Design review: a minibinder against S-adenosylmethionine decarboxylase proenzyme

The starting design is a 66-residue, three-helix minibinder that lies across a sheet of strands in S-adenosylmethionine decarboxylase proenzyme from a Calditrichota bacterium. All structures here are predicted, and every judgment of binding is computed from them rather than measured.

Target sequence: MNSPLGRHMLLELYQCPDNILDSIPAIEKNLLDIVDKINATFVSKSFHHFSPHGVSGVVVIAESHITIHSWPEHNYAAIDVFTCDESIDYKLVEDLMVEKFKSKKHQAQTIKRGEV

Starting design: SIFEEYAEAALSMVELDKKLDENEITEEEFEELIRLIKLIYGPNDPLAIRLIADVKRIRANQKAQQ

Structure prediction before any mutation:
């Protein structure tokens, strides 16, 4: 019966096109589209592009956040989805991330946080 | 709430990433960046380890050019 306070999905995306991974506009569009599709409530965002390549970013939703760190030079991105909303379909989020970032190989794990 | 704390930490991490990349980060802010990465992902998580290694490499390169 006891539900955790939140869930942490750690998603590793491999074999993604580097042009997507190195573009704040592309990453932002992908993440905001996913937020809309899962009916989460957008709060704020922040992204930074590293020279010569790579992006760090966060999208804050009312229920928690999504972070991304990309290594376009390795066609790899790490995404963390952390939310307390039990209505969030983590498999849908995983599938949408894979689709939007055009990943050909991925790995996901879910960690429970705040069990009391 | 703990989730608001994680969200604030993530926003701060990106802002400190920006300061690091622009060579405008202080030593206190760099230590805070390391702390935030460990807080968000866990100190022993492979992503945290990789991120910490990357930001340390960037910082070391900056100091070598001063």
């Amino acid at each position: 019966m006891n539900s955790p306070l939140g869930r942490h999905m750690l998603l590793e995306l491999y074999q993604c096109p580097d042009n997507i991974l190195d573009s704040i506009p592309a990453i932002e569009k992908n993440l905001l589209d996913i937020v809309d599709k899962i009916n989460a409530t957008f709060v704020s965002k922040s992204f930074h592009h590293f020279s010569p390549h790579g992006v760090s970013g966060v999208v804050v939703i009312a229920e928690s956040h999504i972070t991304i760190h990309s290594w376009p030079e390795h066609n790899y991105a790490a995404i963390d989805v952390f939310t307390c909303d039990e209505s969030i379909d983590y498999k849908l989020v995983e599938d949408l991330m894979v689709e939007k970032f055009k990943s050909k190989k991925h790995q996901a794990q879910t960690i429970k946080r705040g069990e009391v | 709430s703990i989730f608001e704390e994680y969200a604030e930490a993530a926003l701060s991490m990106v802002e400190l990433d920006k300061k690091l990349d622009e060579n405008e980060i202080t030593e206190e802010e760099f230590e805070e960046l390391i702390r935030l990465i460990k807080l968000i992902y866990g100190p022993n998580d492979p992503l945290a380890i990789r991120l910490i290694a990357d930001v340390k490499r960037i910082r070391a390169n900056q100091k070598a050019q001063q």

Helix 1 supplies most of the interface. Its Ala7, Ala10, Leu11 and Val14 cover the patch around target Val58 and Val60, while its Asp17, Lys18 and Asp21 face the area around target His48 and Phe50. From helix 2, Tyr41 hydrogen-bonds to target Thr67 and His69. Helix 3 gathers Leu47, Arg50, Leu51 and Asp54 around target Trp71. Each mutant is made from, and compared with, the best design so far, called the working design.

Mutant 1. D45M replaces a loop aspartate that only grazes target Leu10. Checked in silico, it looks like a severe downgrade. The mutant cannot be placed on the target with confidence. So faint a contact does not explain the loss, though the aspartate may help shape the binder's loop.

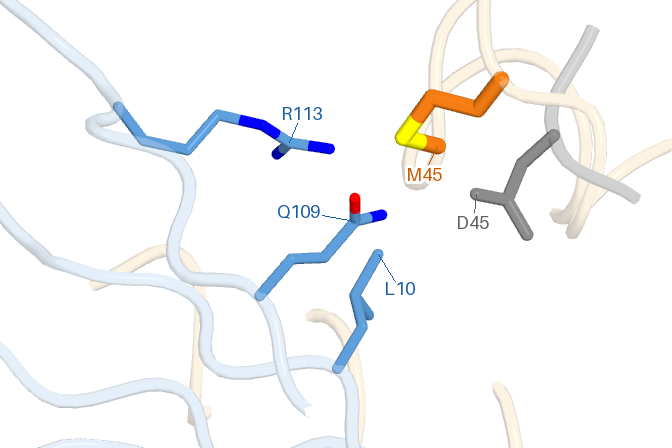
D45M overlaid on the earlier pose near target Leu10, Gln109 and Arg113, with the old side chain gray, the new one orange and target residues blue. Here and below, any dashes link polar atoms that lie close in one sampled model; some don't hold up in repeat predictions, and the text doesn't count them.

Mutant 2. L39F enlarges a helix 2 leucine that brushes target Arg113. The mutant is expected to surpass the starting design in binding, and becomes the working design. Phe39 makes the same marginal contact, but binder Tyr6 now packs against target His65, so the benefit may come indirectly from how the helices settle.

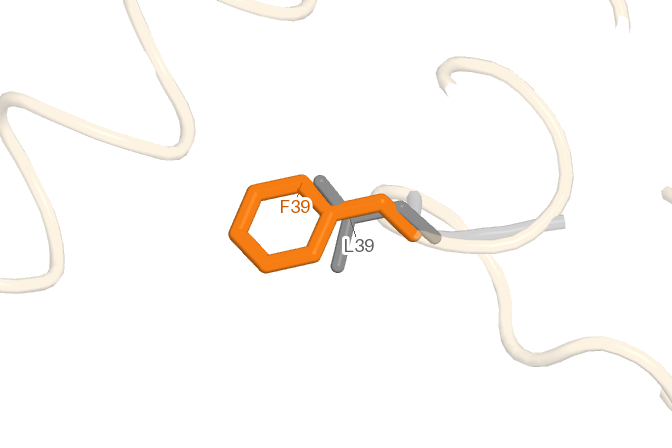
L39F, with no target residue near enough to be drawn.

Mutant 3. F39Y adds a hydroxyl to the ring grazing target Arg113, and D54T replaces a helix 3 aspartate hydrogen-bonded to target Trp71. Predicted affinity comes out behind the working design. Both contacts survive, and binder Phe3 gains packing on target Gly6 and Phe82, so the contacts leave the decline unexplained.

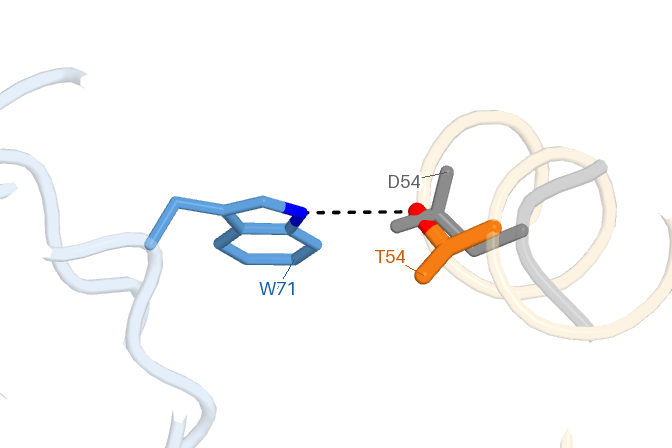
D54T beside target Trp71.

Mutant 4. F3Q and D21L alter opposite ends of helix 1. Phe3 rests on target Glu63 and Cys84, while Asp21 packs against target His48 and Phe50 and hydrogen-bonds to His48 and the Ser51 backbone. In the model, the pair is a large step down. No reliable pose emerges. Lost aromatic packing, lost hydrogen bonds or both could be responsible.

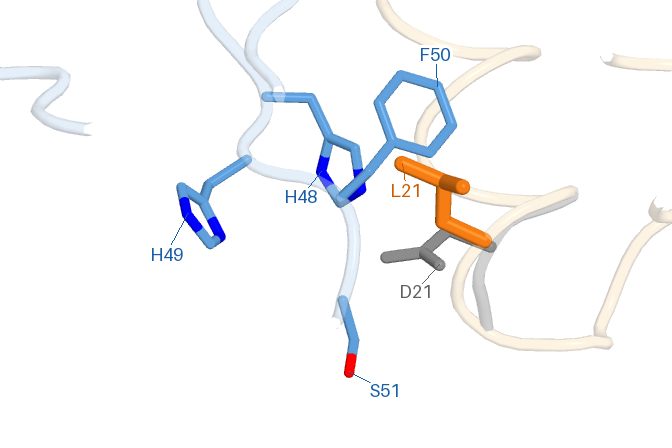
D21L overlaid on the earlier pose, with target His48, His49, Phe50 and Ser51.

Mutant 5. In helix 1, I2L changes a residue with no steady target contact, and D17L replaces an aspartate that lies against target Phe50 and hydrogen-bonds to target Ser56. The mutant is expected to bind better than the working design, and both edits are carried forward. Leu2 reaches target Leu5 and Phe82. Leu17 stays on target Phe50 without the Ser56 bond, and binder Asp21 loses its bond to the target Ser51 backbone. Nonpolar packing plausibly outweighs these losses, since leucine is cheaper to bury than a carboxylate, but neither edit can be credited alone.

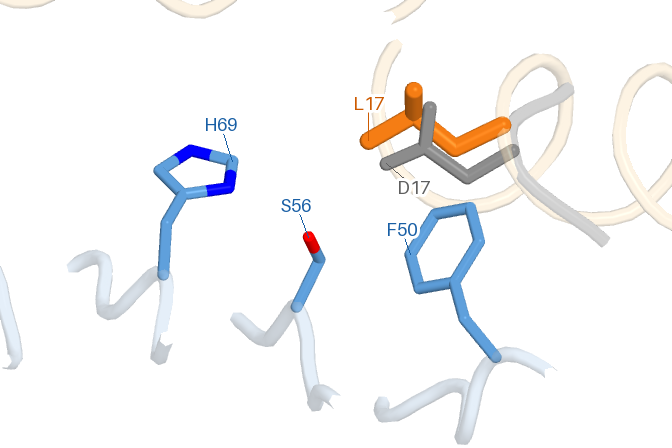
D17L among target Phe50, Ser56 and His69.

Mutant 6. Y6L replaces a helix 1 tyrosine that packs against target His65 and Phe82 and hydrogen-bonds to target Arg113; R59L changes a helix 3 residue with no lasting target contact. Computed affinity comes out about even, and neither edit is kept. Leu6 lies against target Phe82 and Arg113, and Leu59 stays clear. A backbone hydrogen bond to target Arg113 shifts from binder Tyr41 to Phe39. The tyrosine's own bond appears replaceable.

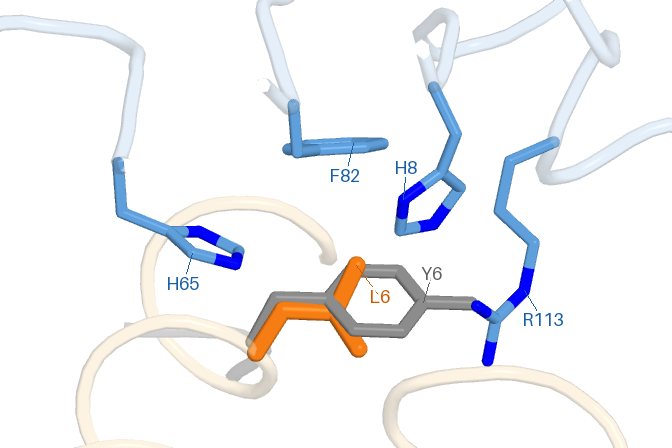
Y6L with target His8, His65, Phe82 and Arg113.

Mutant 7. Y41L removes the helix 2 ring that hydrogen-bonds to target Thr67 and His69 and rests on Asp80. L47E puts a charge where helix 3 meets target His69, Trp71 and Ala78. In silico, this looks like a major downgrade. The prediction finds no trustworthy pose. Losing hydrogen bonds and burying a carboxylate are both plausible costs, which this pair cannot separate.

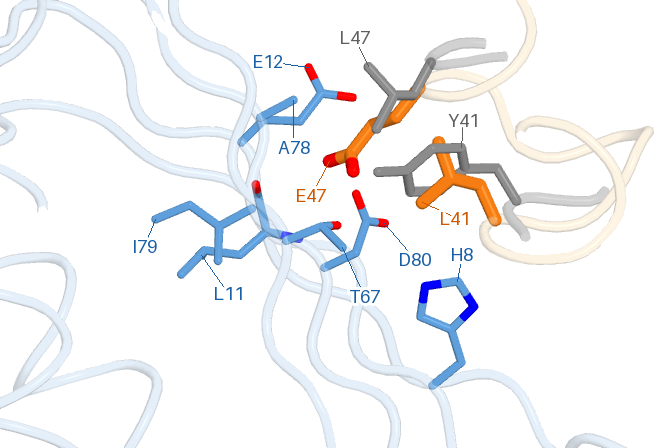
L47E and Y41L overlaid on the earlier pose, near target His8, Thr67, Ala78 and Asp80.

Mutant 8. L2F enlarges the leucine on target Leu5 and Phe82, and E15F changes a helix 1 glutamate with no steady target partner. The mutant is expected to roughly equal the working design, which stays. Phe2 keeps both contacts and adds target Arg113, while Phe15 finds none. Extra bulk at position 2 seems tolerated but unrewarded.

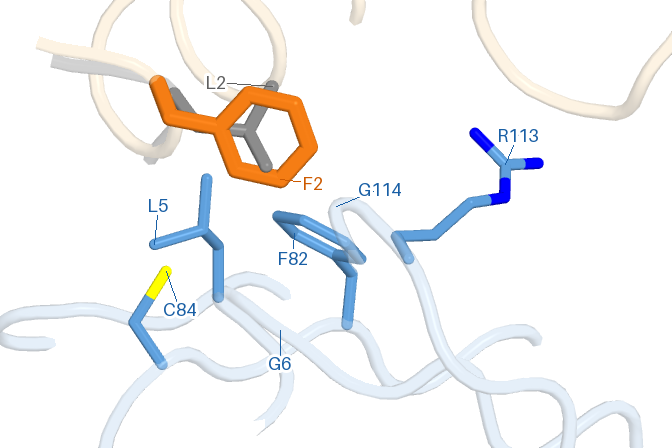
L2F near target Leu5, Phe82 and Arg113.

Mutant 9. L2Y replaces the same leucine on target Leu5 and Phe82, and F3V shrinks its neighbor, which now sits on target Val60, Glu63 and Ser64. Modelled affinity is about level, so the working design stands. Tyr2 retains only target Leu5, and Val3 meets target Glu63 and Cys84. This end of helix 1 apparently accepts several shapes.

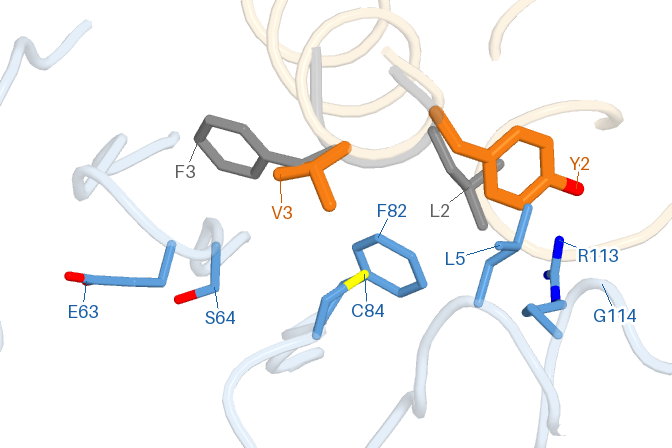
F3V and L2Y with target Leu5, Glu63, Ser64, Phe82 and Cys84.

Mutant 10. Y6L, now alone, removes the tyrosine that contacts target His65, Phe82 and Arg113. The computed result looks like a wash, and the edit is left out. Leu6 packs only against target Phe82, and the backbone bond to target Arg113 again moves from binder Tyr41 to Phe39. Nonpolar cover of that target ring may be enough here.

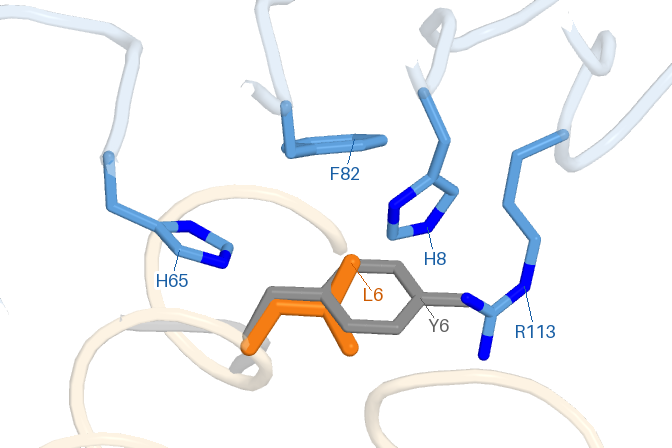
Y6L beside target His8, His65, Phe82 and Arg113.

Mutant 11. F3M exchanges the ring on target Val60, Glu63 and Ser64 for a flexible chain. Binding is predicted to be much like that of the working design, which is retained. Met3 touches target Leu5, Ser64, Phe82, Thr83 and Cys84. Its wider reach probably just trades one set of contacts for a comparable one.

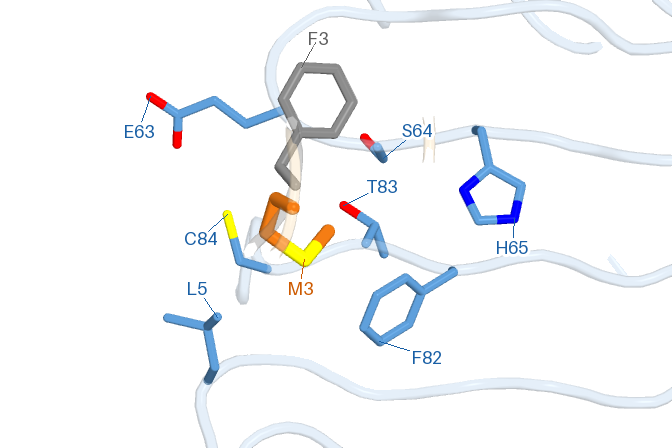
F3M among target Leu5, Ser64, Phe82, Thr83 and Cys84.

Mutant 12. I58M lengthens a helix 3 residue that now only skims target Phe50. Predicted affinity comes out about even, and Ile58 stays. Met58 packs more fully against that ring, while binder Leu2 loses target Leu5. The changes may cancel, or both may matter little.

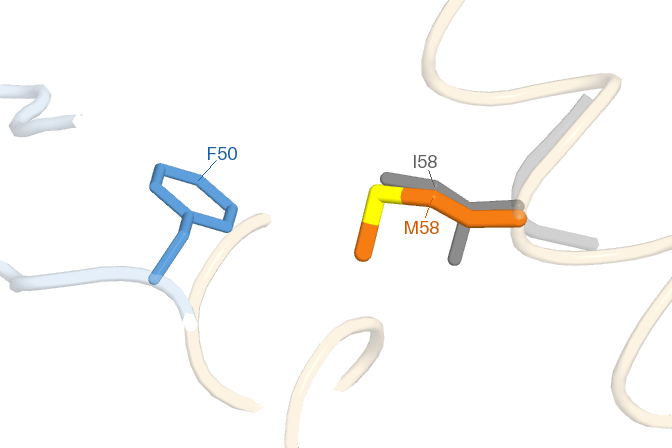
I58M beside target Phe50.

Mutant 13. Y6F removes the hydroxyl bonded to target Arg113, and M13L replaces the helix 1 methionine lying on target His69. Checked in silico, the pair looks like a downgrade. Phe6 packs against target His65, Phe82 and Arg113, but Leu13 hardly reaches target His69. The backbone bond to target Arg113 passes from binder Tyr41 to Phe39. Because Y6L tolerates both that shift and the loss of the hydroxyl, M13L is the likelier cause, though it is not tested alone.

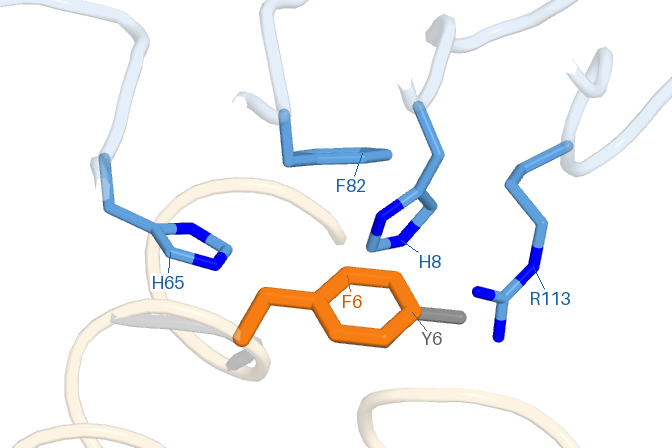
Y6F with target His8, His65, Phe82 and Arg113.

Mutant 14. Y41W puts a larger ring in place of the tyrosine that bonds to target Thr67 and His69, rests on Asp80 and holds Arg113 through its backbone. The mutant is expected to fall far short of the working design in binding. Trp41 packs against target His69 and Asp80 but makes none of those hydrogen bonds. Binder Arg50 also loses its bond to target Tyr76, while binder Leu2 gains target Arg113. This single edit suggests that the polar site needs tyrosine's hydroxyl and fit, for which aromatic bulk is no substitute.

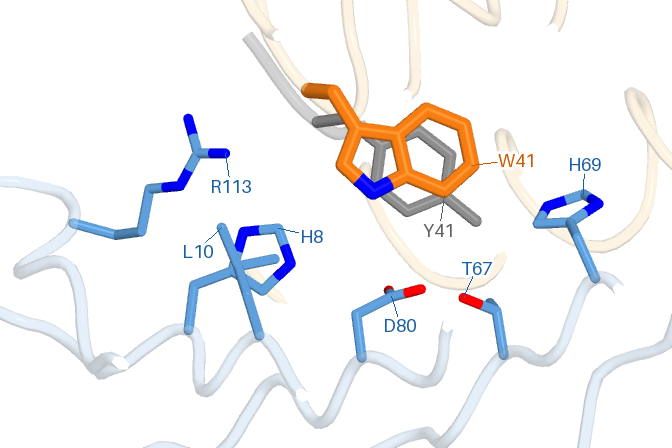
Y41W among target Thr67, His69, Asp80 and Arg113.

Mutant 15. Y6T shortens the residue on target His65 and Phe82, and Y41K replaces the tyrosine bonded to target Thr67 and His69. Computed affinity comes out far behind. Thr6 hydrogen-bonds to target His65 but leaves Phe82. Lys41 packs against target His69 and forms a salt bridge with target Asp80, yet binder Asp45 now lies close to that same negative charge. Binder Arg50 loses its bond to target Tyr76, and binder Leu51 leaves target Trp71. The salt bridge apparently cannot repay these combined costs.

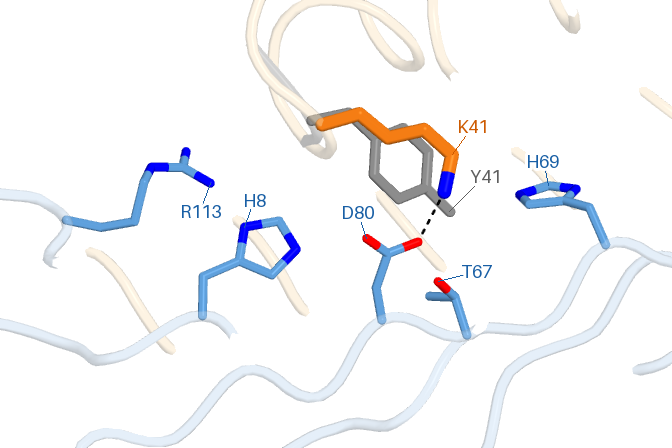
Y41K near target Thr67, His69 and Asp80.

Mutant 16. A10T and M13N bring polar groups into the middle of helix 1, where Ala10 sits on target Val58 and Met13 on target His69. The model points to a steep downgrade. It yields no dependable placement of the binder. Threonine may crowd a close fit, and asparagine may bury an unpaired amide; both also favor helices less than the residues they replace.

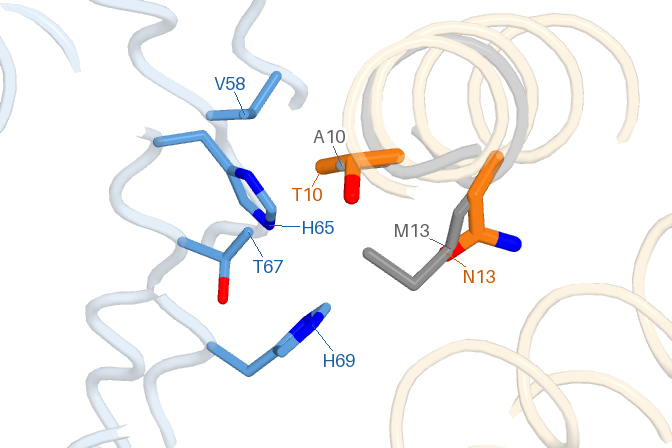
A10T and M13N overlaid on the earlier pose, with target Val58, His65, Thr67 and His69.

Mutant 17. Y6N and Y41T put small polar residues in place of the tyrosines that hydrogen-bond to target Arg113 and to target Thr67 and His69, respectively. The mutant is expected to bind far less well than the working design. Asn6 still lies against target His65 and Phe82, but Thr41 merely grazes target His8 and Asp80. Binder Leu2 loses target Leu5, and binder Leu47 loses target Trp71. Threonine is probably too short to do the work of Tyr41, though Y6N may contribute.

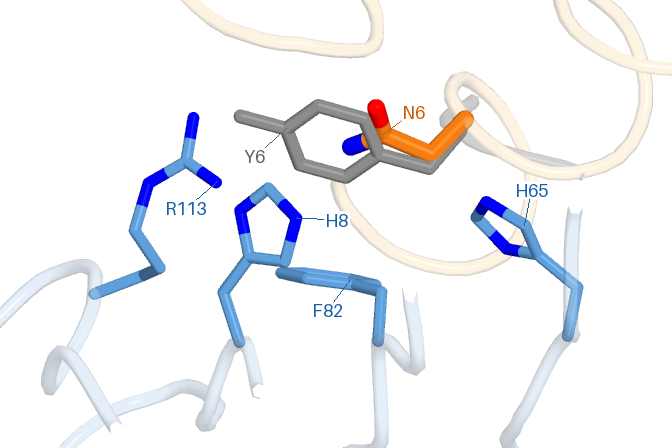
Y6N with target His8, His65, Phe82 and Arg113.

The best design overall is mutant 5, which carries I2L, D17L and L39F. It is predicted to bind better than the start, with a confidently modelled interface.

Final design: SLFEEYAEAALSMVELLKKLDENEITEEEFEELIRLIKFIYGPNDPLAIRLIADVKRIRANQKAQQ

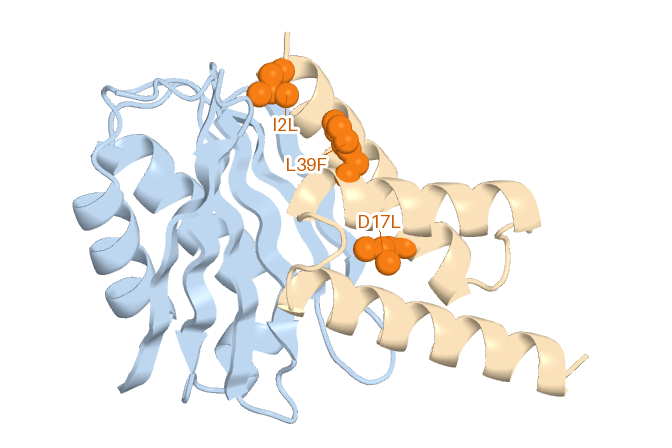
The final complex, with the target pale blue, the binder pale orange and side chains that differ from the start as orange spheres.

For this target, the predictions most consistently favor tyrosine at binder position 41, hydrogen-bonded to target Thr67 and His69. Every mutant lacking it fares far worse, although only Y41W isolates the position. They also favor a nonpolar helix 1 face, with small Ala10 on target Val58, Met13 on target His69 and Leu17 on target Phe50, along with Leu47 against target Trp71. Binder Asp21 and Asp54 are worth keeping as partners for target His48 and Trp71. Apart from Tyr41, these preferences rest on paired edits.

Binder positions 2, 3 and 6 accept varied hydrophobic side chains, and single edits favor Phe39 and Asp45 despite their faint target contacts. The predictions argue against putting polar or charged groups into the nonpolar center of the interface, and against trading the hydrogen bonds of binder Tyr41 for bulk or a salt bridge.